Side-chain changes at the interface between a nanobody and NusB

The starting design is a 125-residue nanobody modelled against the transcription antitermination protein NusB from Piscirickettsiaceae, which it meets through its CDR2 and CDR3 loops. All structures and effects on binding described here come from computational prediction, and none has been measured.

Target sequence: MKVNPNLSHRTLARQLAIQSLYQHEIAGTPWIELERQAMERPEFDKIDQNLYRNAVRYITAHRDELDAFYKPYLDRAFSLIDPIERSILRLGTWELTQTPEVPYRTVIDEAVELAKDFGAEESYKYINAVLDKVAEQVRQAEKAASNH

Starting nanobody: QVQLQESGGGLVQAGGSLRLSCAASGRTSSIATYGWFRQAPGKEREFVATIFRKAGFTYYTDSVKGRFTISRDNAKNTVYLQMNSLKPDDTAVYYCAARVSSRGGDSIEELMDYWGQGTQVTVSS

Residues are numbered sequentially along each chain, without an antibody numbering scheme. In CDR2, Phe52 rests against the target's Tyr22, Ile84 and Phe118, a largely hydrophobic patch formed by helices. Ala55 and Phe57 also reach target Phe118, while Tyr59 lies against target Gln23. In CDR3, Arg99 forms a salt bridge with target Asp82, a loop residue, and Ser102 hydrogen-bonds to target Glu85. Ile108 meets target Ile26, and Leu111 covers target Asp82 and Pro83. Each design is made from and compared with the running best, initially this nanobody.

1. Mutating Tyr59 to Gln and Arg99 to His is predicted to weaken binding. The design cannot be placed reliably on NusB. It gives up the aromatic ring beside target Gln23, and the shorter, mostly neutral histidine is unlikely to keep the salt bridge to target Asp82. Either loss could be responsible.

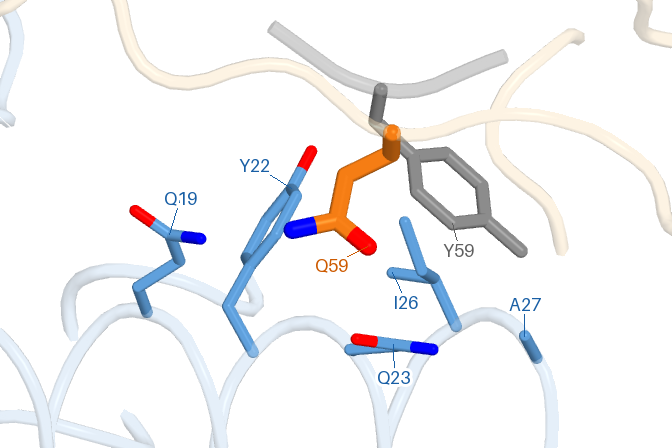
Tyr59 to Gln near target Gln23 and Ile26, with the old side chain gray, the new one orange and target residues blue. In every panel, a dashed line is a polar contact in that particular model; a bond that most other predictions lack is treated as absent in the text.

2. With Lys54 to Arg and Phe57 to Trp, both in CDR2, the predicted effect is positive. Lysine only grazes the target, whereas arginine's branched guanidinium group suits hydrogen bonding, and Arg54 bonds to the backbone of target Lys116 and Gly119 while lying against Asp117. Trp57 presents a larger ring to the same target residues, Gln19, Tyr22 and Phe118. Both mutations enter the running best.

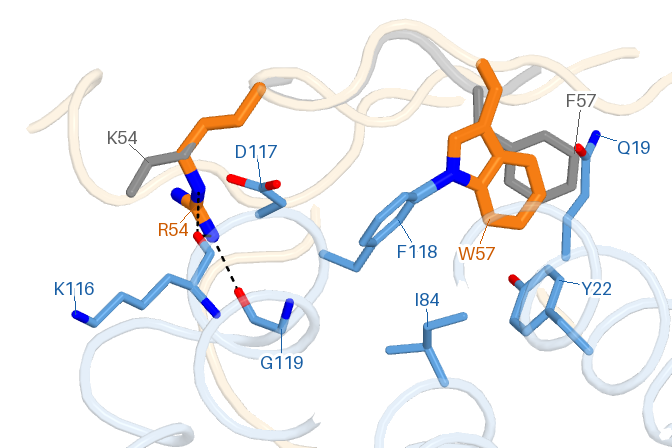
Phe57 to Trp and Lys54 to Arg, with target Gln19, Tyr22 and Lys116 through Gly119.

3. Arg54 to Gly with Tyr59 to Gln is predicted to weaken binding greatly. No dependable arrangement of the complex emerges. Glycine has no side chain to reach the backbone of target Lys116 and Gly119 and may loosen CDR2, while the ring against target Gln23 is again removed.

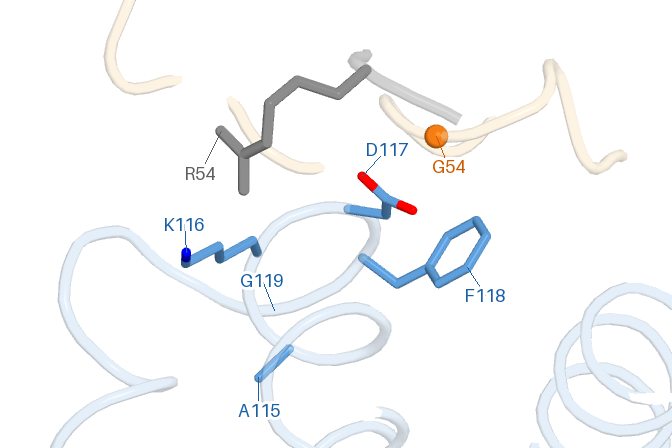
Arg54 to Gly beside target Ala115 through Gly119.

4. For Ala55 to His and Ser102 to Leu, the predicted effect is strongly negative. The nanobody's position becomes uncertain. Histidine may be too bulky where alanine meets target Phe118, and leucine lacks the hydroxyl of a serine that hydrogen-bonds to target Glu85 and the Asp82 backbone.

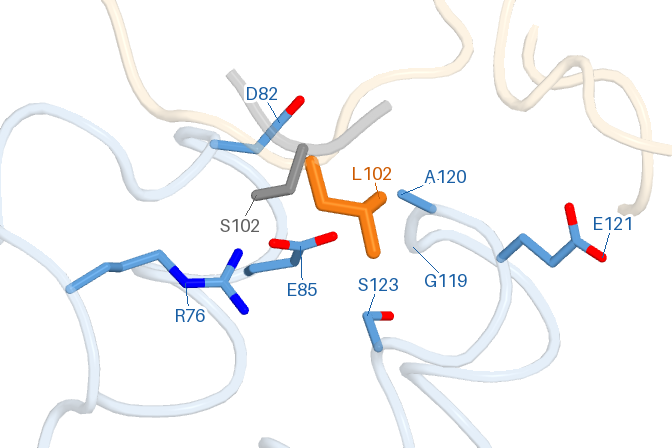
Ser102 to Leu, laid onto the earlier design's pose, near target Arg76, Asp82 and Glu85.

5. In CDR3, Gly105 to Met and Leu111 to Val are together predicted to weaken binding sharply. Without a reliable pose, only the old contacts offer clues. Gly105 skims target Ser79 and Pro83, where methionine may not fit, and valine may be too short to replace leucine against target Pro83.

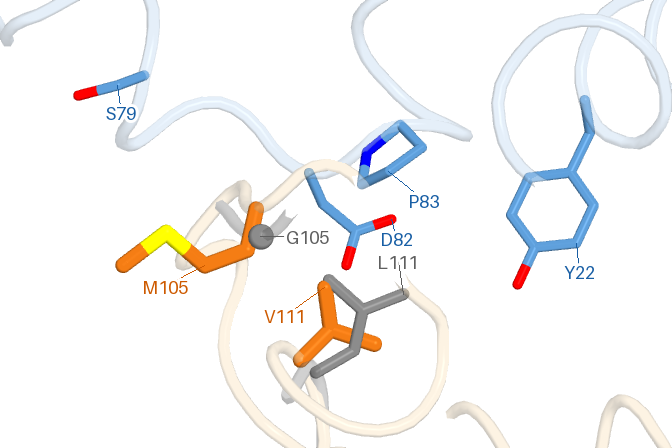
Gly105 to Met and Leu111 to Val, with target Ser79, Asp82 and Pro83.

6. Trp57 to Arg with Arg99 to Leu has a large negative predicted effect. The design finds no convincing placement. A flexible, charged side chain replaces the ring against target Gln19, Tyr22 and Phe118. Leucine's side chain can supply neither Arg99's salt bridge to target Asp82 nor its hydrogen bond to the target Phe118 backbone.

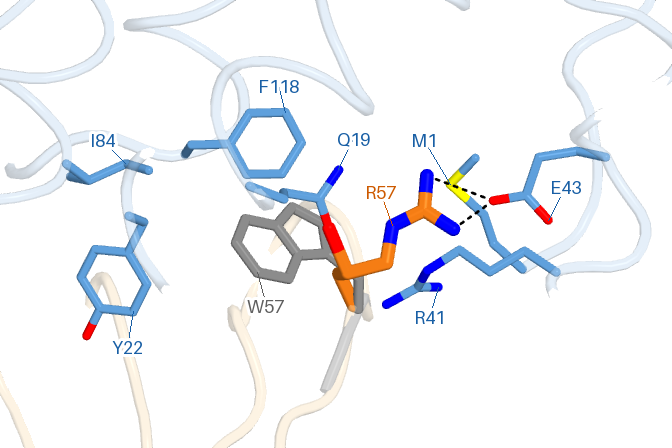
Trp57 to Arg among target Gln19, Tyr22, Arg41 and Phe118.

7. Mutating Thr58 to Asn and Arg103 to Glu is predicted to weaken binding greatly. The complex is poorly defined, and the old contacts do not readily explain why: Thr58 has no consistent partner, and Arg103 bonds to target Asp82 only backbone to backbone. Repulsion between the new glutamate and that aspartate is one possibility.

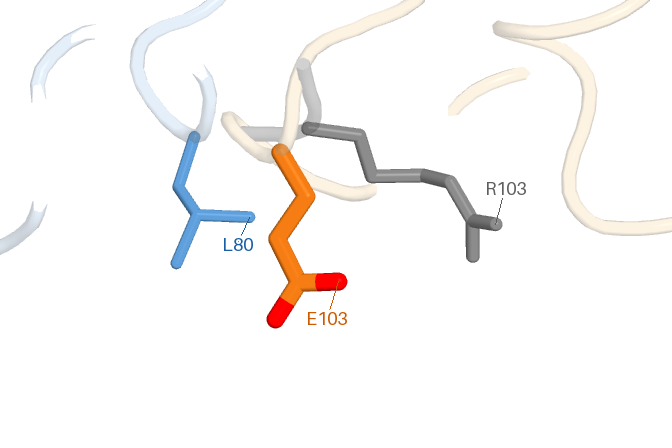
Arg103 to Glu beside target Leu80.

8. Arg103 to Lys and Ser107 to Thr, both in CDR3, are predicted to strengthen binding. The contacts give no clear reason. Lys103 only brushes target Leu80, Ile81 and Asp82, and position 107 has no regular partner before or after. Binder positions 102 and 103 lose their hydrogen bonds to the target Asp82 backbone, while Leu111 gains contact with that residue. This design becomes the running best.

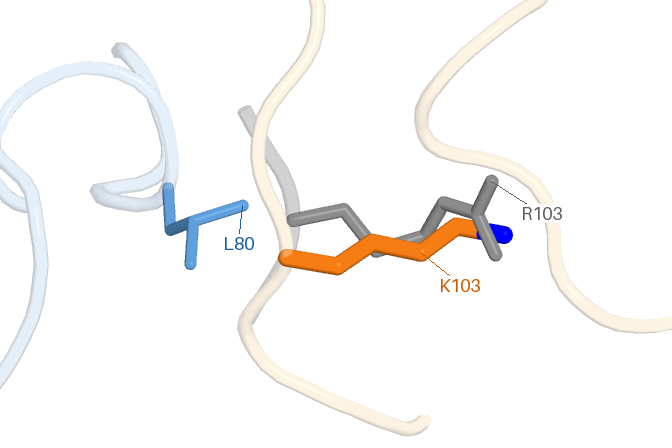
Arg103 to Lys beside target Leu80.

9. Phe52 to Leu alone has a strongly negative predicted effect. Phenylalanine sits among target Tyr22, Ile84 and Phe118, and with leucine the nanobody can no longer be positioned with confidence. Hydrophobicity alone therefore seems insufficient, and this partly aromatic patch probably needs the breadth of a flat ring.

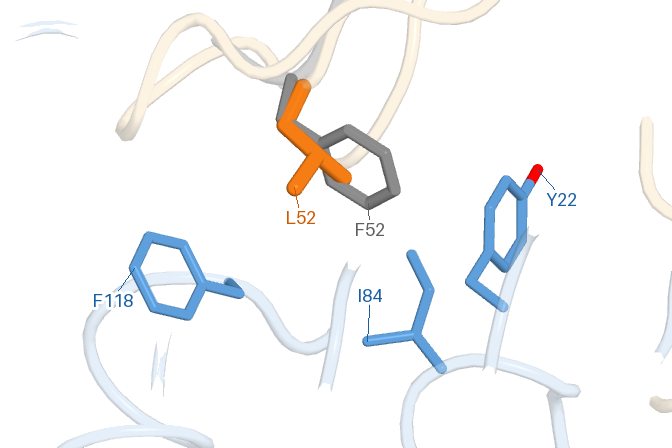
Phe52 to Leu with target Tyr22, Ile84 and Phe118.

10. Arg54 to Ile with Tyr59 to Ile is predicted to weaken binding. Ile54 still touches target Asp117 but loses the hydrogen bonds to the Lys116 and Gly119 backbone. Ile59 meets target Tyr22 in place of Gln23 and Ile26. Polar contacts in CDR3 also shift, including a new salt bridge from Arg99 to target Glu85, apparently without making up for the CDR2 losses.

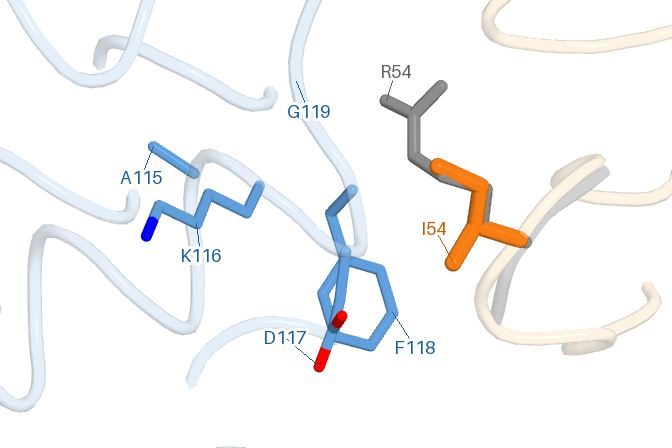
Arg54 to Ile beside target Ala115 through Gly119.

11. Ile108 to Gly and Leu111 to Ile leave predicted binding essentially unchanged. Gly108 keeps little contact with target Ile26, while Ile111 still covers target Asp82 and Pro83, and other contacts are both gained and lost. This suggests that Ile108 contributes little, although compensation is possible. Neither mutation is kept.

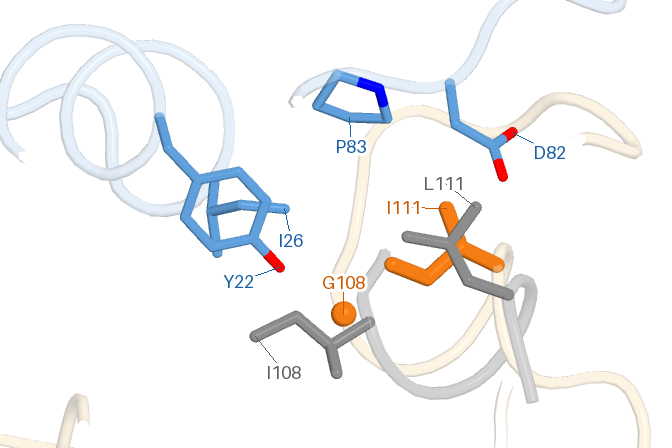
Leu111 to Ile and Ile108 to Gly, with target Tyr22, Ile26, Asp82 and Pro83.

12. Phe52 to Ser is predicted to weaken binding severely. The design has no trustworthy pose, and a small polar side chain would leave target Tyr22, Ile84 and Phe118 poorly covered. Like the leucine result, this points to a need for the ring.

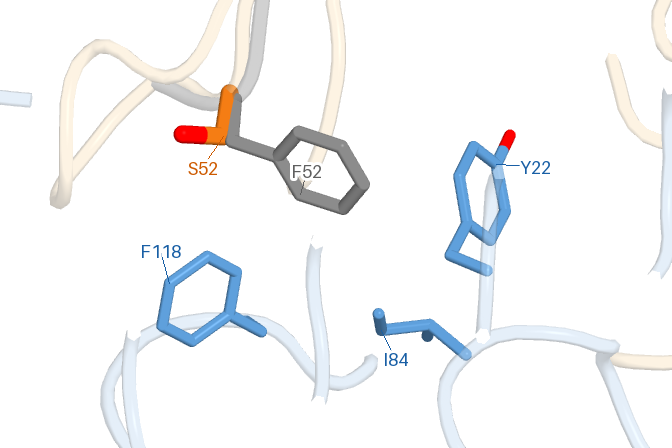
Phe52 to Ser, laid onto the earlier design's pose, with target Tyr22, Ile84 and Phe118.

13. For Arg54 to Lys and Trp57 to Phe, which restore the starting CDR2, the predicted effect is negative. Lys54 bonds to the backbone of target Lys116 but not Gly119. Phe57 gains contact with target Phe118 but lacks the ring NH for the hydrogen bond that Trp57 now makes to target Gln19. This agrees with design 2, again without separating the mutations.

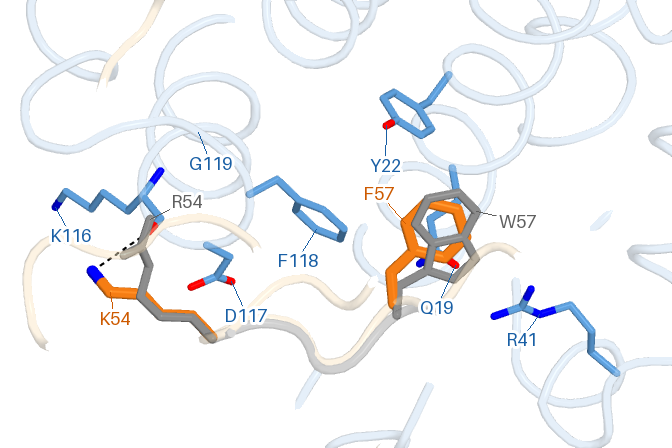
Trp57 to Phe and Arg54 to Lys, with target Gln19, Tyr22 and Lys116 through Gly119.

14. Ala55 to Ser with Lys103 to Arg is predicted to weaken binding. Ser55 stays against target Phe118 but loses Asp117, perhaps because a hydroxyl suits this close approach less well. Position 103 touches the target loop around Asp82 only lightly with either side chain, so its share is unclear.

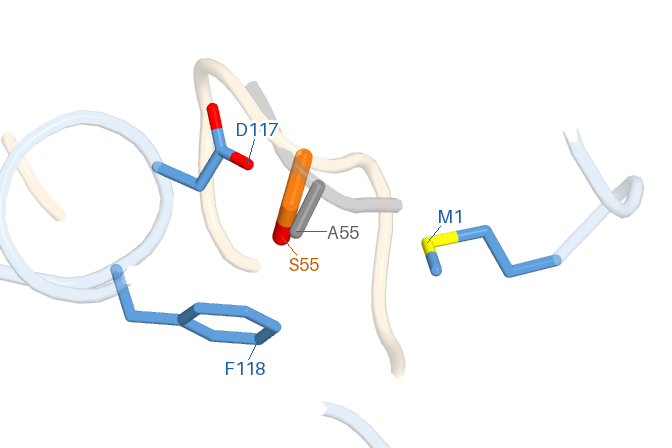
Ala55 to Ser near target Asp117 and Phe118.

15. Ile108 to Glu alone is predicted to strengthen binding greatly. Glutamate keeps the contact with target Ile26, and also lies along target Tyr22 and hydrogen-bonds to it. Its methylene groups plausibly supply the packing while its carboxylate satisfies the tyrosine hydroxyl, which neither isoleucine nor glycine can do. Elsewhere, Arg99 adds a salt bridge to target Glu85, and Ser102 switches from that residue to the target Asp82 backbone. The mutation joins the running best.

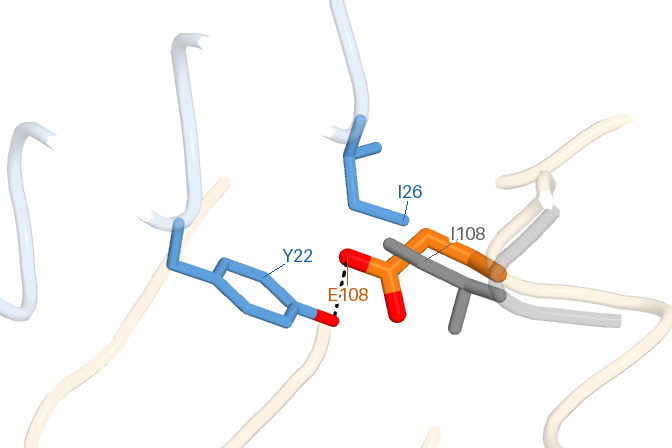
Ile108 to Glu with target Tyr22 and Ile26.

16. With Arg99 to His and Ser102 to Asn, the predicted effect is strongly negative. His99 hydrogen-bonds to target Asp82, but the salt bridges to Asp82 and Glu85 disappear, and Asn102 leaves target Asp82 for Arg76. Binder Arg54 and Glu108 also lose some packing. Lost charge pairing is a likely contributor, although it is not isolated here.

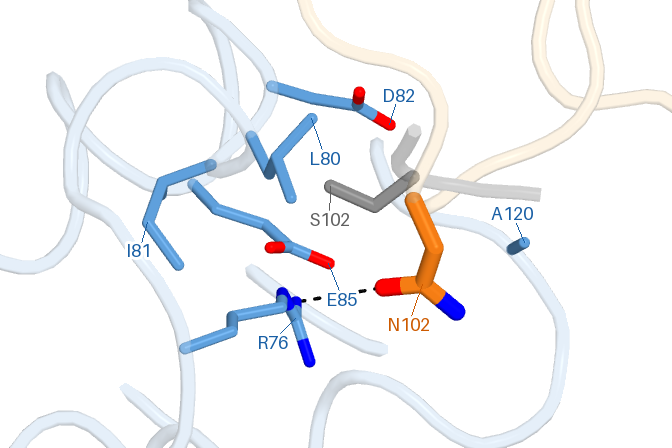
Ser102 to Asn near target Arg76, Asp82 and Glu85.

17. Lys103 to Thr and Gly104 to Met are predicted to weaken binding greatly. In the running best, both positions hydrogen-bond to target Asp82 through their main chain, and Gly104 also pairs with the target Leu80 backbone. The mutant cannot be placed reliably, possibly because this close approach depends on glycine's small size and conformational freedom.

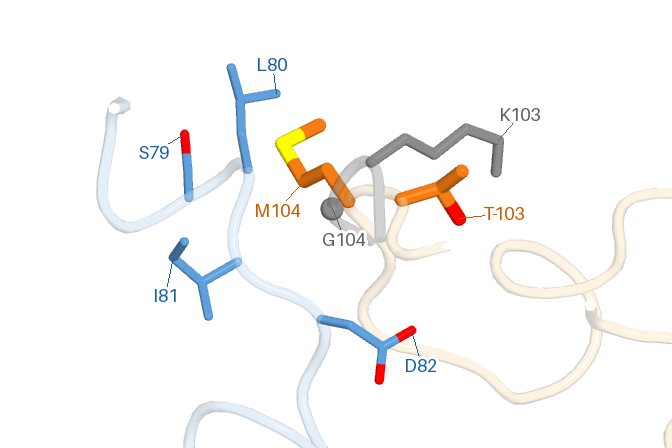
Gly104 to Met and Lys103 to Thr beside target Ser79 through Asp82.

The best design overall is design 15, which is predicted to bind far more strongly than the starting nanobody. It carries Lys54 to Arg, Phe57 to Trp, Arg103 to Lys, Ser107 to Thr and Ile108 to Glu.

Final nanobody: QVQLQESGGGLVQAGGSLRLSCAASGRTSSIATYGWFRQAPGKEREFVATIFRRAGWTYYTDSVKGRFTISRDNAKNTVYLQMNSLKPDDTAVYYCAARVSSKGGDTEEELMDYWGQGTQVTVSS

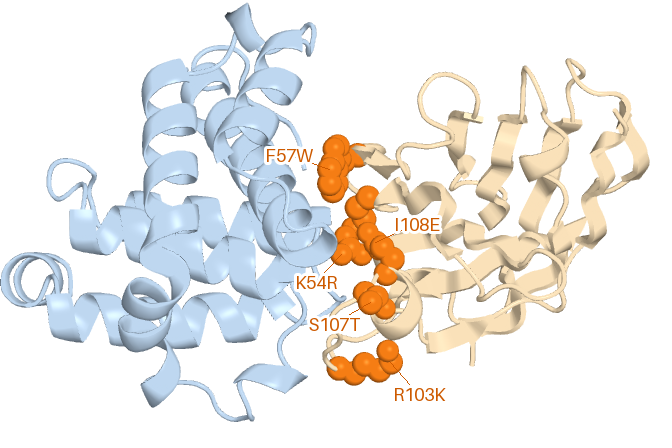
The final complex, with NusB pale blue, the nanobody pale orange and side chains that differ from the start as orange spheres.

The predictions favor a binder that covers the target's Tyr22, Ile84 and Phe118 with an aromatic ring and surrounds it with well-placed polar contacts. The clearest evidence comes from single mutations: Phe52 tolerates neither leucine nor serine, and glutamate at 108, reaching target Tyr22, is much preferred to isoleucine.

The other preferences rest on paired mutations and are less certain. In CDR2, the predictions favor Arg54 against the target backbone at Lys116 and Gly119, a small Ala55, Trp57 beside target Gln19 and Tyr59 against target Gln23. In CDR3, they favor a positive Arg99 facing target Asp82 and Glu85, Lys103 flanked by small residues at 102, 104 and 105, and leucine or isoleucine at 111 over target Pro83. They disfavor removing the CDR2 rings, replacing Arg54 or Arg99, and adding bulk or negative charge where CDR3 runs along the target's Asp82 loop.